The target, a DUF559 domain-containing protein: MRANRRKNTGPEITLRRALREAGLSGYRLQWKVPGRPDIAYPGRKVAIFVNGCFWHMCPRCNLPLPRSNQDYWIPKLRRNKERDSEKREALEETGWTVITVWECEIRTEIEAVVGRIAHELDGRSKEL

The starting binder, an antibody Fv: VH: QVQLVQSGAEVKKPGASVKVSCKGSGYRFKLHSMHWVRQAPGQRLEWIGEIKILINETKYNQKFKGRVTLTVDISASTAYMELSSLRSEDTAVYYCARLEFQLSSAFDIWGQGTLVTVSS VL: DVVMTQSPLSLPVTPGEPASISCRSSQSLLYNSGNNRLNWYLQKPGQSPQLLIYGASNRASGVPDRFSGSGSGTDFTLKISRVEAEDVGVYYCMQTLHSPLTFGQGTKVEIK

In silico complex, binder last:
């Protein structure tokens, strides 16, 4: 559990495939903005973070902490939550819409995730 | 305007099958799941199942396990519900409904309903 | 299955007076912080259901402001501040968080 995959996770691949099926394939990966969102639409300033439910303390899943090694886990999970908030704030200060997508949502409600992303994209004008 | 238009009423004998259609118009058909709900006379609304059109995945109420099949024809913007091995207690009005994620996963648009009567 | 329980099941009202309908869920309907997957529908006689309230408290488009929803978690309320003749029908709460999706029994609102 100490190694955390950063890119091209199963949920990220699933989401990207669904976005392409929906005709929303104009995204960029690894776009150079605060927080390095997993998926970005730079012309519309929409940033998408795909958060693991355990690592980012998903409010829906509310997974219990591991019983052992809590001196390791509690600070690490708290730092991840703090970093999530910092990334969001930095992006929002420059006019980005930040969408957090949970792995559980991708697994169980992928159409809702894609629809939420589509809705934000439809409501924003492209920037030159 | 957003619409769901269903096929007409059906009368069936016990043991037969029925297939109800639901044509969507006025929206991105692929971006919403389609749900099916029935209402027997004097009874509450009962969820039958859903199809996630974007990924062609289905989920069914276990009450109907093995008897219901949900499909779509994306090019026709039409969803179908087929119910087999009909019984008299399957007599009901059958609705399709669109789930809208922006509205807390509410059913924001419903079809007009299709009466299915099962009688010997 | 999540059981949705409405109260009352029959609600005769005088036009112009308030009405209140309770809905209780056997499990929490809180999805994300502050987001409940509890919705209210009105089924007028001979019609399909129509959405009134989504997310426990948000009015759907075109719904008059005399309708309001409240509650969180397991206990929810629909209020009509001044009942009008057009408000007659059966009111249903529905949850969309847990599979299978489930409805309350319905509350029949009628003019006395």
């Amino acid at each position: 559990m100490r190694a955390n995959r950063r890119k091209n996770t199963g949920p990220e691949i699933t989401l990207r495939r669904a976005l392409r099926e929906a005709g929303l394939s104009g995204y960029r990966l690894q776009w150079k903005v605060p927080g390095r969102p997993d998926i970005a639409y730079p012309g519309r300033k929409v940033a998408i973070f795909v958060n693991g439910c355990f690592w980012h303390m998903c409010p829906r899943c509310n997974l219990p902490l591991p019983r052992s090694n809590q001196d390791y886990w509690i600070p690490k999970l708290r730092r991840n939550k703090e970093r999530d908030s910092e990334k969001r704030e930095a992006l929002e200060e420059t006019g980005w819409t930040v969408i957090t997508v949970w792995e559980c949502e991708i697994r169980t409600e992928i159409e809702a995730v894609v629809g939420r992303i589509a809705h934000e994209l439809d409501g924003r004008s492209k920037e030159l | 305007q957003v619409q769901l238009v269903q096929s007409g009423a059906e009368v069936k004998k016990p043991g037969a099958s029925v297939k109800v259609s639901c044509k969507g118009s006025g929206y991105r058909f692929k971006l919403h799941s389609m749900h099916w709900v029935r209402q027997a006379p004097g009874q509450r609304l009962e969820w039958i199942g859903e199809i996630k059109i974007l990924i062609n995945e289905t989920k069914y109420n276990q009450k109907f396990k093995g008897r219901v099949t949900l499909t779509v024809d994306i090019s026709a913007s039409t969803a179908y519900m087929e119910l087999s091995s009909l019984r008299s207690e399957d007599t009901a009005v059958y609705y399709c409904a669109r789930l809208e994620f922006q509205l807390s996963s509410a059913f924001d648009i419903w079809g007009q309903g299709t009466l299915v009567t099962v009688s010997s | 299955d999540v059981v949705m329980t409405q109260s009352p099941l029959s609600l005769p009202v005088t036009p112009g007076e308030p009405a209140s309908i309770s809905c209780r869920s056997s499990q929490s309907l809180l999805y994300n912080s502050g987001n409940n997957r509890l919705n209210w529908y009105l089924q007028k006689p001979g019609q399909s259901p129509q959405l009134l309230i989504y997310g426990a408290s948000n009015r759907a488009s075109g719904v008059p402001d005399r309708f309001s929803g409240s509650g969180s978690g397991t206990d929810f309320t629909l209020k009509i501040s001044r009942v009008e003749a057009e408000d007659v029908g059966v009111y249903y709460c529905m949850q969309t968080l847990h599979s299978p999706l489930t409805f309350g029994q319905g509350t029949k609102v009628e003019i006395k």

The site consists mainly of two helical stretches of the target, around E21–A22 and I110–D122, with loop residues R60 and E109 alongside. It mixes small nonpolar side chains with several acidic ones. Binder residues are labelled VH or VL and numbered sequentially along each chain; unlabelled residues are the target's. All structures and effects on binding here are a prediction model's presumably reasonable guesses, not measurements.

## Design 1: VH K30R / VL R37Y

VH K30 forms a salt bridge and a backbone hydrogen bond with target E21, while VL R37 pairs with E109. Changing both brings a large predicted loss, with no reliable pose. Removing the VL charge or reshaping the VH one could be responsible.

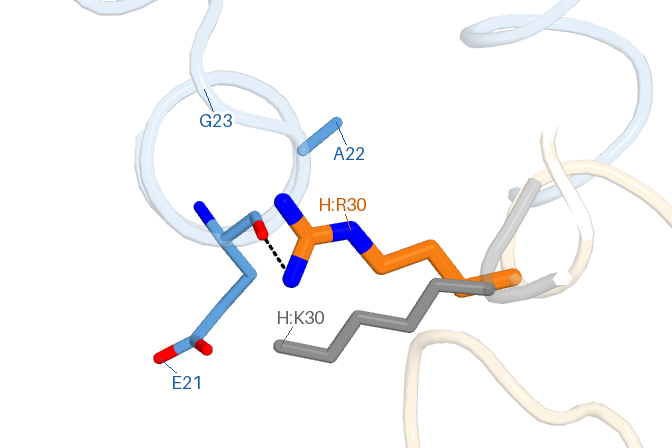
VH K30R near target E21, A22 and G23, with the old side chain gray, the new one orange and target residues blue. The close-ups each come from a single predicted structure, whose polar contacts are dashed; the discussion ignores those that don't recur across predictions.

## Design 2: VH S33I

VH S33, in CDR-H1, only grazes E111. Isoleucine underperforms the start badly in silico, and the binder's placement becomes uncertain. There may be too little room for a bulky, branched side chain.

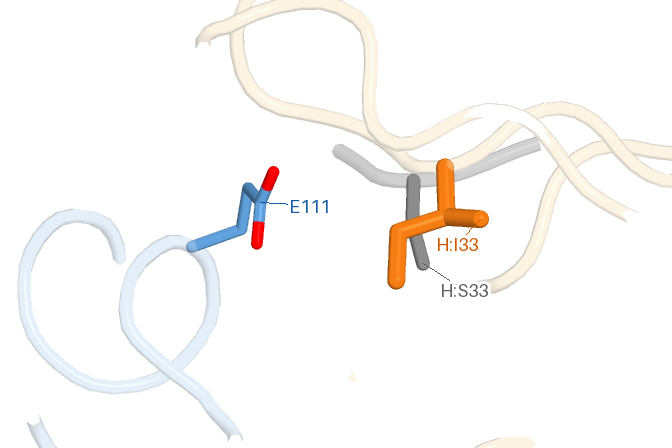
VH S33I beside target E111.

## Design 3: VH F101Y

VH F101, in CDR-H3, rests against A112. Adding a hydroxyl gives a predicted gain, and this becomes the working design. Tyrosine keeps that contact, leans on E109 and hydrogen-bonds to R60 and E109. It probably suits a spot where nonpolar surface meets charged groups.

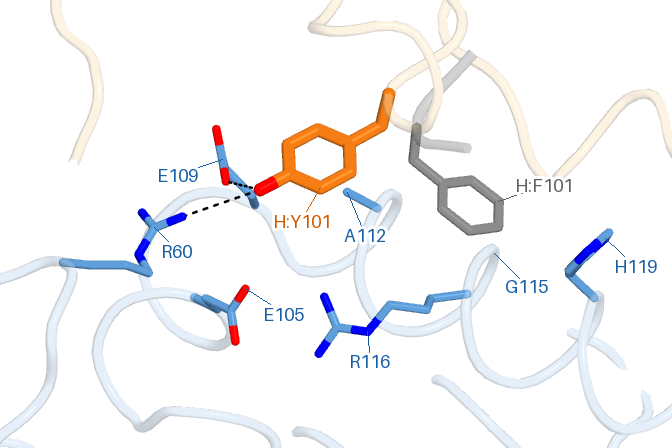
VH F101Y among target residues including R60, E109 and A112.

## Design 4: VH Q102D

Next door, VH Q102 lightly brushes G115 and R116. Aspartate comes out about level in silico and is not kept. It finds no lasting partner; elsewhere, VH Y101 gains a hydrogen bond to E111 and VH K30 loses its salt bridge. The glutamine seems to contribute little at this stage.

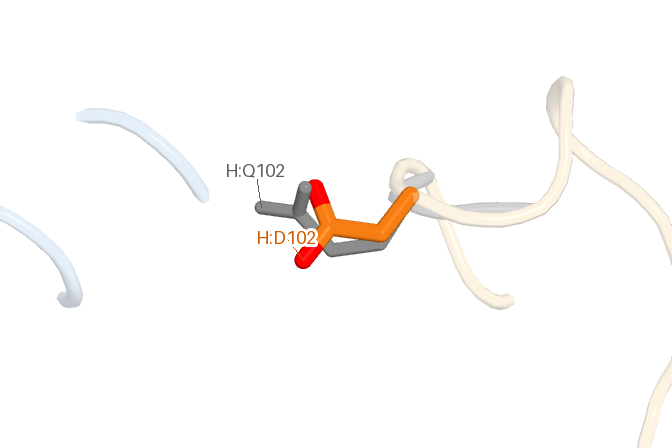
VH Q102D, with the old binder laid onto the new pose and no target residue close enough to draw.

## Design 5: VH Y101T / VL Y31R

Both tyrosines hydrogen-bond to R60 and E109. Replacing them causes a steep predicted loss and leaves the complex poorly defined. Two rings disappear and a positive charge arrives near R60, any of which might hurt.

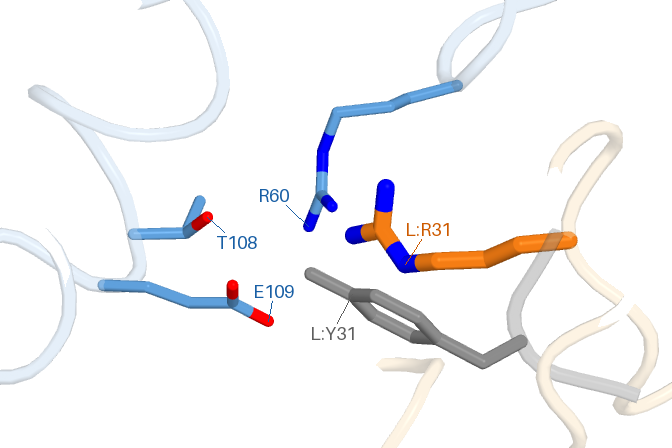
VL Y31R near target R60, T108 and E109.

## Design 6: VH L54N

VH L54, in CDR-H2, nestles among E21, A22, E111 and V114, spanning both helices. Asparagine heavily underperforms in silico, yielding no trustworthy pose. It is similar in size but polar, which suggests that this spot needs hydrophobic packing.

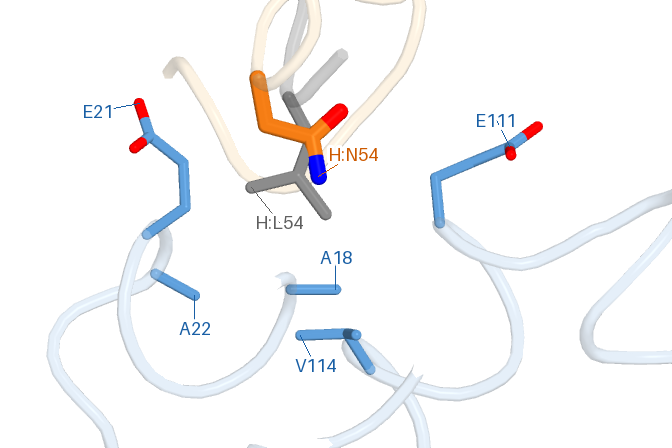
VH L54N laid onto the earlier pose, among target A18, E21, A22, E111 and V114.

## Design 7: VH R28Q/K30E

These CDR-H1 residues make salt bridges, VH R28 to D122 and VH K30 to E21. The predicted loss is large, and no clear binding arrangement emerges. Neutralizing one charge and reversing the other probably spoils the match to this acidic surface, though their shares cannot be separated.

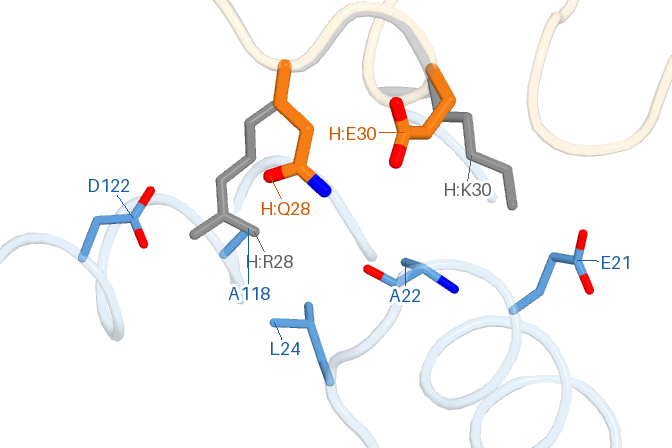
VH R28Q/K30E laid onto the earlier pose, near target E21, L24 and D122.

## Design 8: VH L54V/Q102W

VH L54 sits against both helices, whereas VH Q102 only skims G115 and R116. This pair falls far behind the working design in silico and cannot be placed reliably. Valine may be too short to fill the leucine's space, or tryptophan too large for its own.

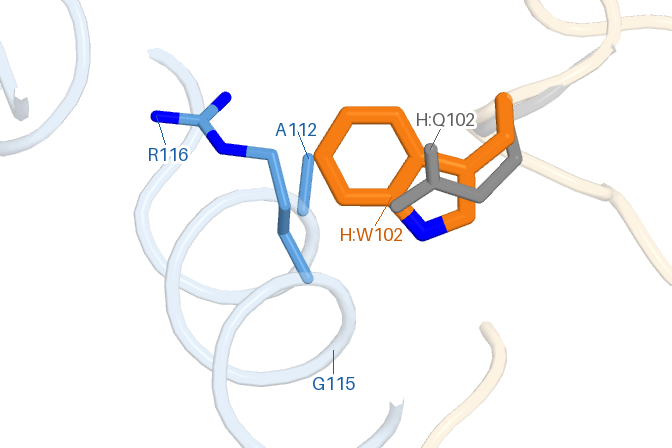
VH Q102W laid onto the earlier pose, by target A112, G115 and R116.

## Design 9: VH L31V

In the working design, VH L31 makes only glancing contact with A22, E111, V114, G115 and A118. Valine outperforms it in silico and is carried forward. It settles against A22 and A118, while VH R28 reaches L24 and VH E100 hydrogen-bonds to H119. The contact of VH I55 with I110 and the VL R37 salt bridge are lost. A shorter side chain may let the neighboring loops seat better.

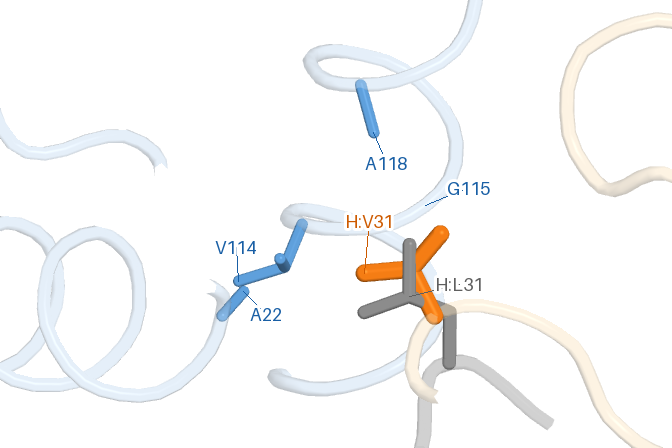
VH L31V with target A22, V114, G115 and A118.

## Design 10: VL Y31A/N32D

In CDR-L1, VL Y31 lies against R60 and hydrogen-bonds to it and E109, while VL N32 just reaches P59 and R60. A large predicted loss follows. Neither new residue holds a contact, VH E100 lets go of H119, and VH R28 ends up near the like-charged R44. Losing the ring is a plausible cause, but the aspartate may contribute.

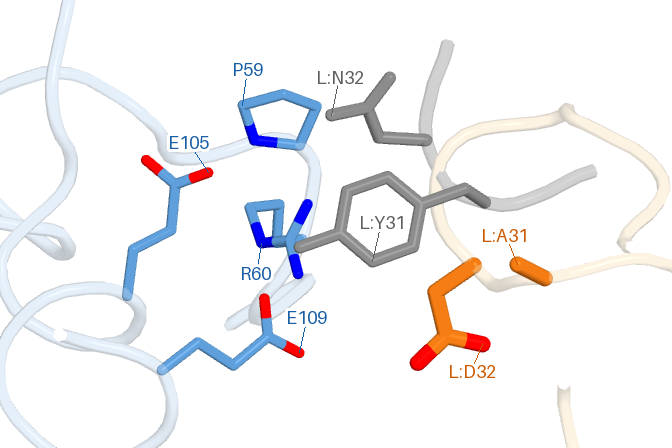
VL Y31A/N32D near target P59, R60, E105 and E109.

## Design 11: VL S33D

VL S33 sits at the rim, grazing P59. The prediction is essentially unchanged with aspartate, so the working design keeps serine. The new side chain only brushes R60, which trades its contacts with VL Y31 for a hydrogen bond to VL N32. Those shifts may cancel out.

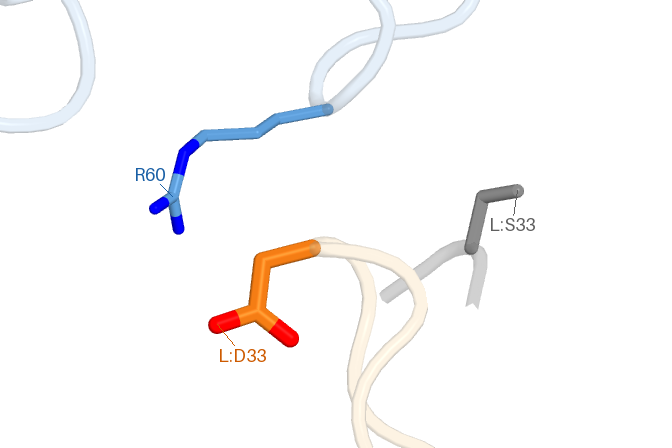
VL S33D beside target R60, with the old binder laid onto the new pose.

## Design 12: VH K30Y / VL Y31W

VH K30 grips E21, and VL Y31 links R60 and E109. The design underperforms sharply in silico, with no dependable pose. Tyrosine cannot supply the lysine's charge, and tryptophan is bulkier than the original ring and lacks its hydroxyl, so either could be at fault.

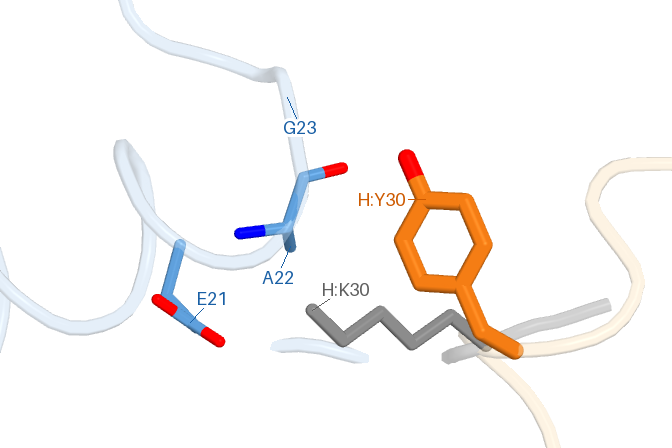
VH K30Y laid onto the earlier pose, near target E21, A22 and G23.

## Design 13: VH Q102K / VL S33D

VH Q102 now lies along R116 and H119 and hydrogen-bonds to E120; VL S33 still grazes P59. Together the changes yield a predicted gain, and both are kept. Lysine rests on H119 and forms a salt bridge with E120, while aspartate stays at the fringe of R60. Since VL S33D alone is neutral, the new charge pair is the likelier explanation.

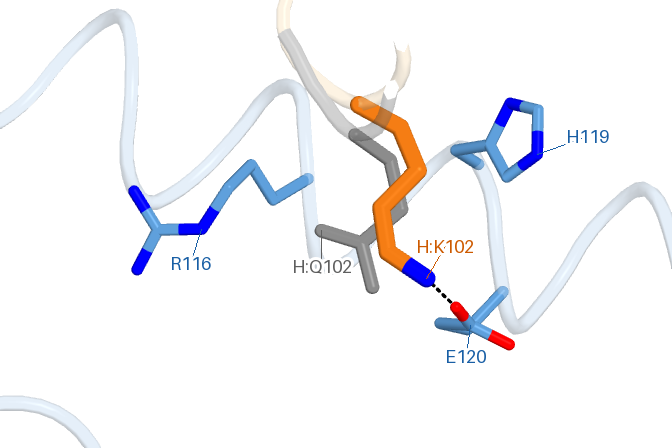
VH Q102K with target R116, H119 and E120.

## Design 14: VH Y101M

By now VH Y101 covers E111, A112 and G115, without its earlier hydrogen bonds. Methionine produces a large predicted loss and an unresolved pose. A flexible chain probably cannot replace a flat ring over the shallow surface that alanine and glycine create.

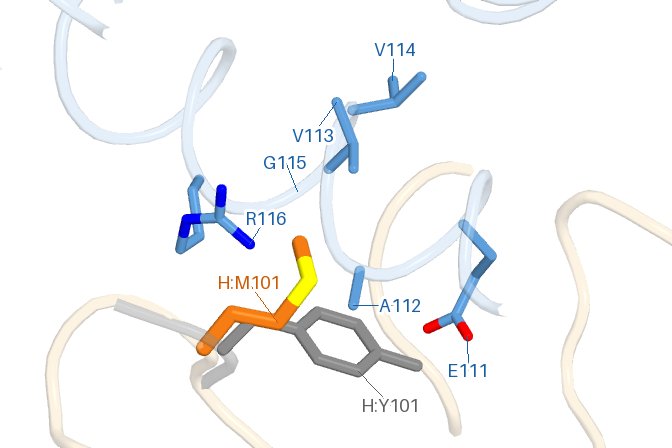
VH Y101M laid onto the earlier pose, along target E111 to R116.

## Design 15: VH K30N/Y101L

These changes replace the lysine paired with E21 and the ring over A112 and G115. The result trails the working design by a wide margin in silico, and its placement is uncertain. Lost charge and lost aromatic packing are both reasonable suspects.

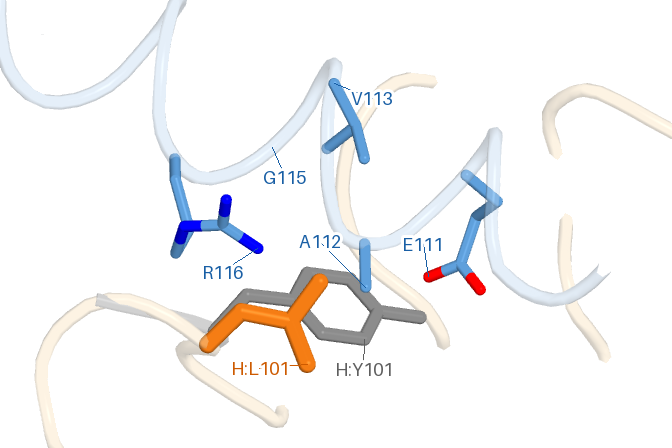
VH Y101L laid onto the earlier pose, near target E111, A112 and G115.

## Design 16: VL A60F

VL A60, in CDR-L2, has no consistent contact with the target. Phenylalanine brings a severe predicted loss, with no convincing pose. The contacts do not explain this result.

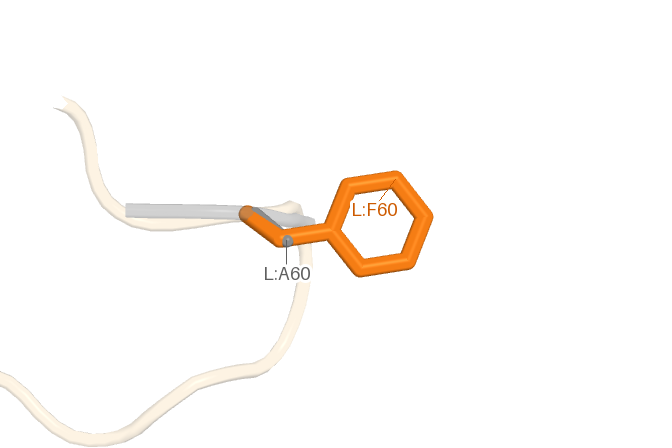
VL A60F laid onto the earlier pose, with no target residue close enough to draw.

## What the predictions favor

Design 13 is the best of the series and far outperforms the start in silico, with a confidently modelled interface. It carries VH L31V/F101Y/Q102K and VL S33D.

Its sequence: VH: QVQLVQSGAEVKKPGASVKVSCKGSGYRFKVHSMHWVRQAPGQRLEWIGEIKILINETKYNQKFKGRVTLTVDISASTAYMELSSLRSEDTAVYYCARLEYKLSSAFDIWGQGTLVTVSS VL: DVVMTQSPLSLPVTPGEPASISCRSSQSLLYNDGNNRLNWYLQKPGQSPQLLIYGASNRASGVPDRFSGSGSGTDFTLKISRVEAEDVGVYYCMQTLHSPLTFGQGTKVEIK

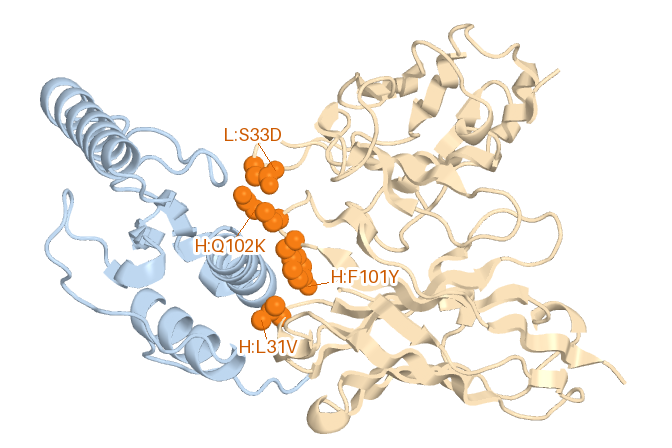
The whole final complex, target pale blue and binder pale orange, with side chains that differ from the start as orange spheres.

The predictions favor a snug nonpolar center on the two helices: compact VH V31 against A22 and A118, hydrophobic VH L54 against A22 and V114, and aromatic VH Y101 over A112 and G115. Around it, they favor positive charges facing the target's acids, with VH R28 at D122, VH K30 at E21 and VH K102 at E120. VH E100 adds a hydrogen bond to H119, and VL Y31 adds one to E109.

They disfavor a polar residue at VH 54, a nonaromatic one at VH 101, and extra bulk at VH 33 or VL 60. VH K30 and VL Y31 also look best left alone: every design that replaces either suffers a large predicted loss, although always alongside a second change.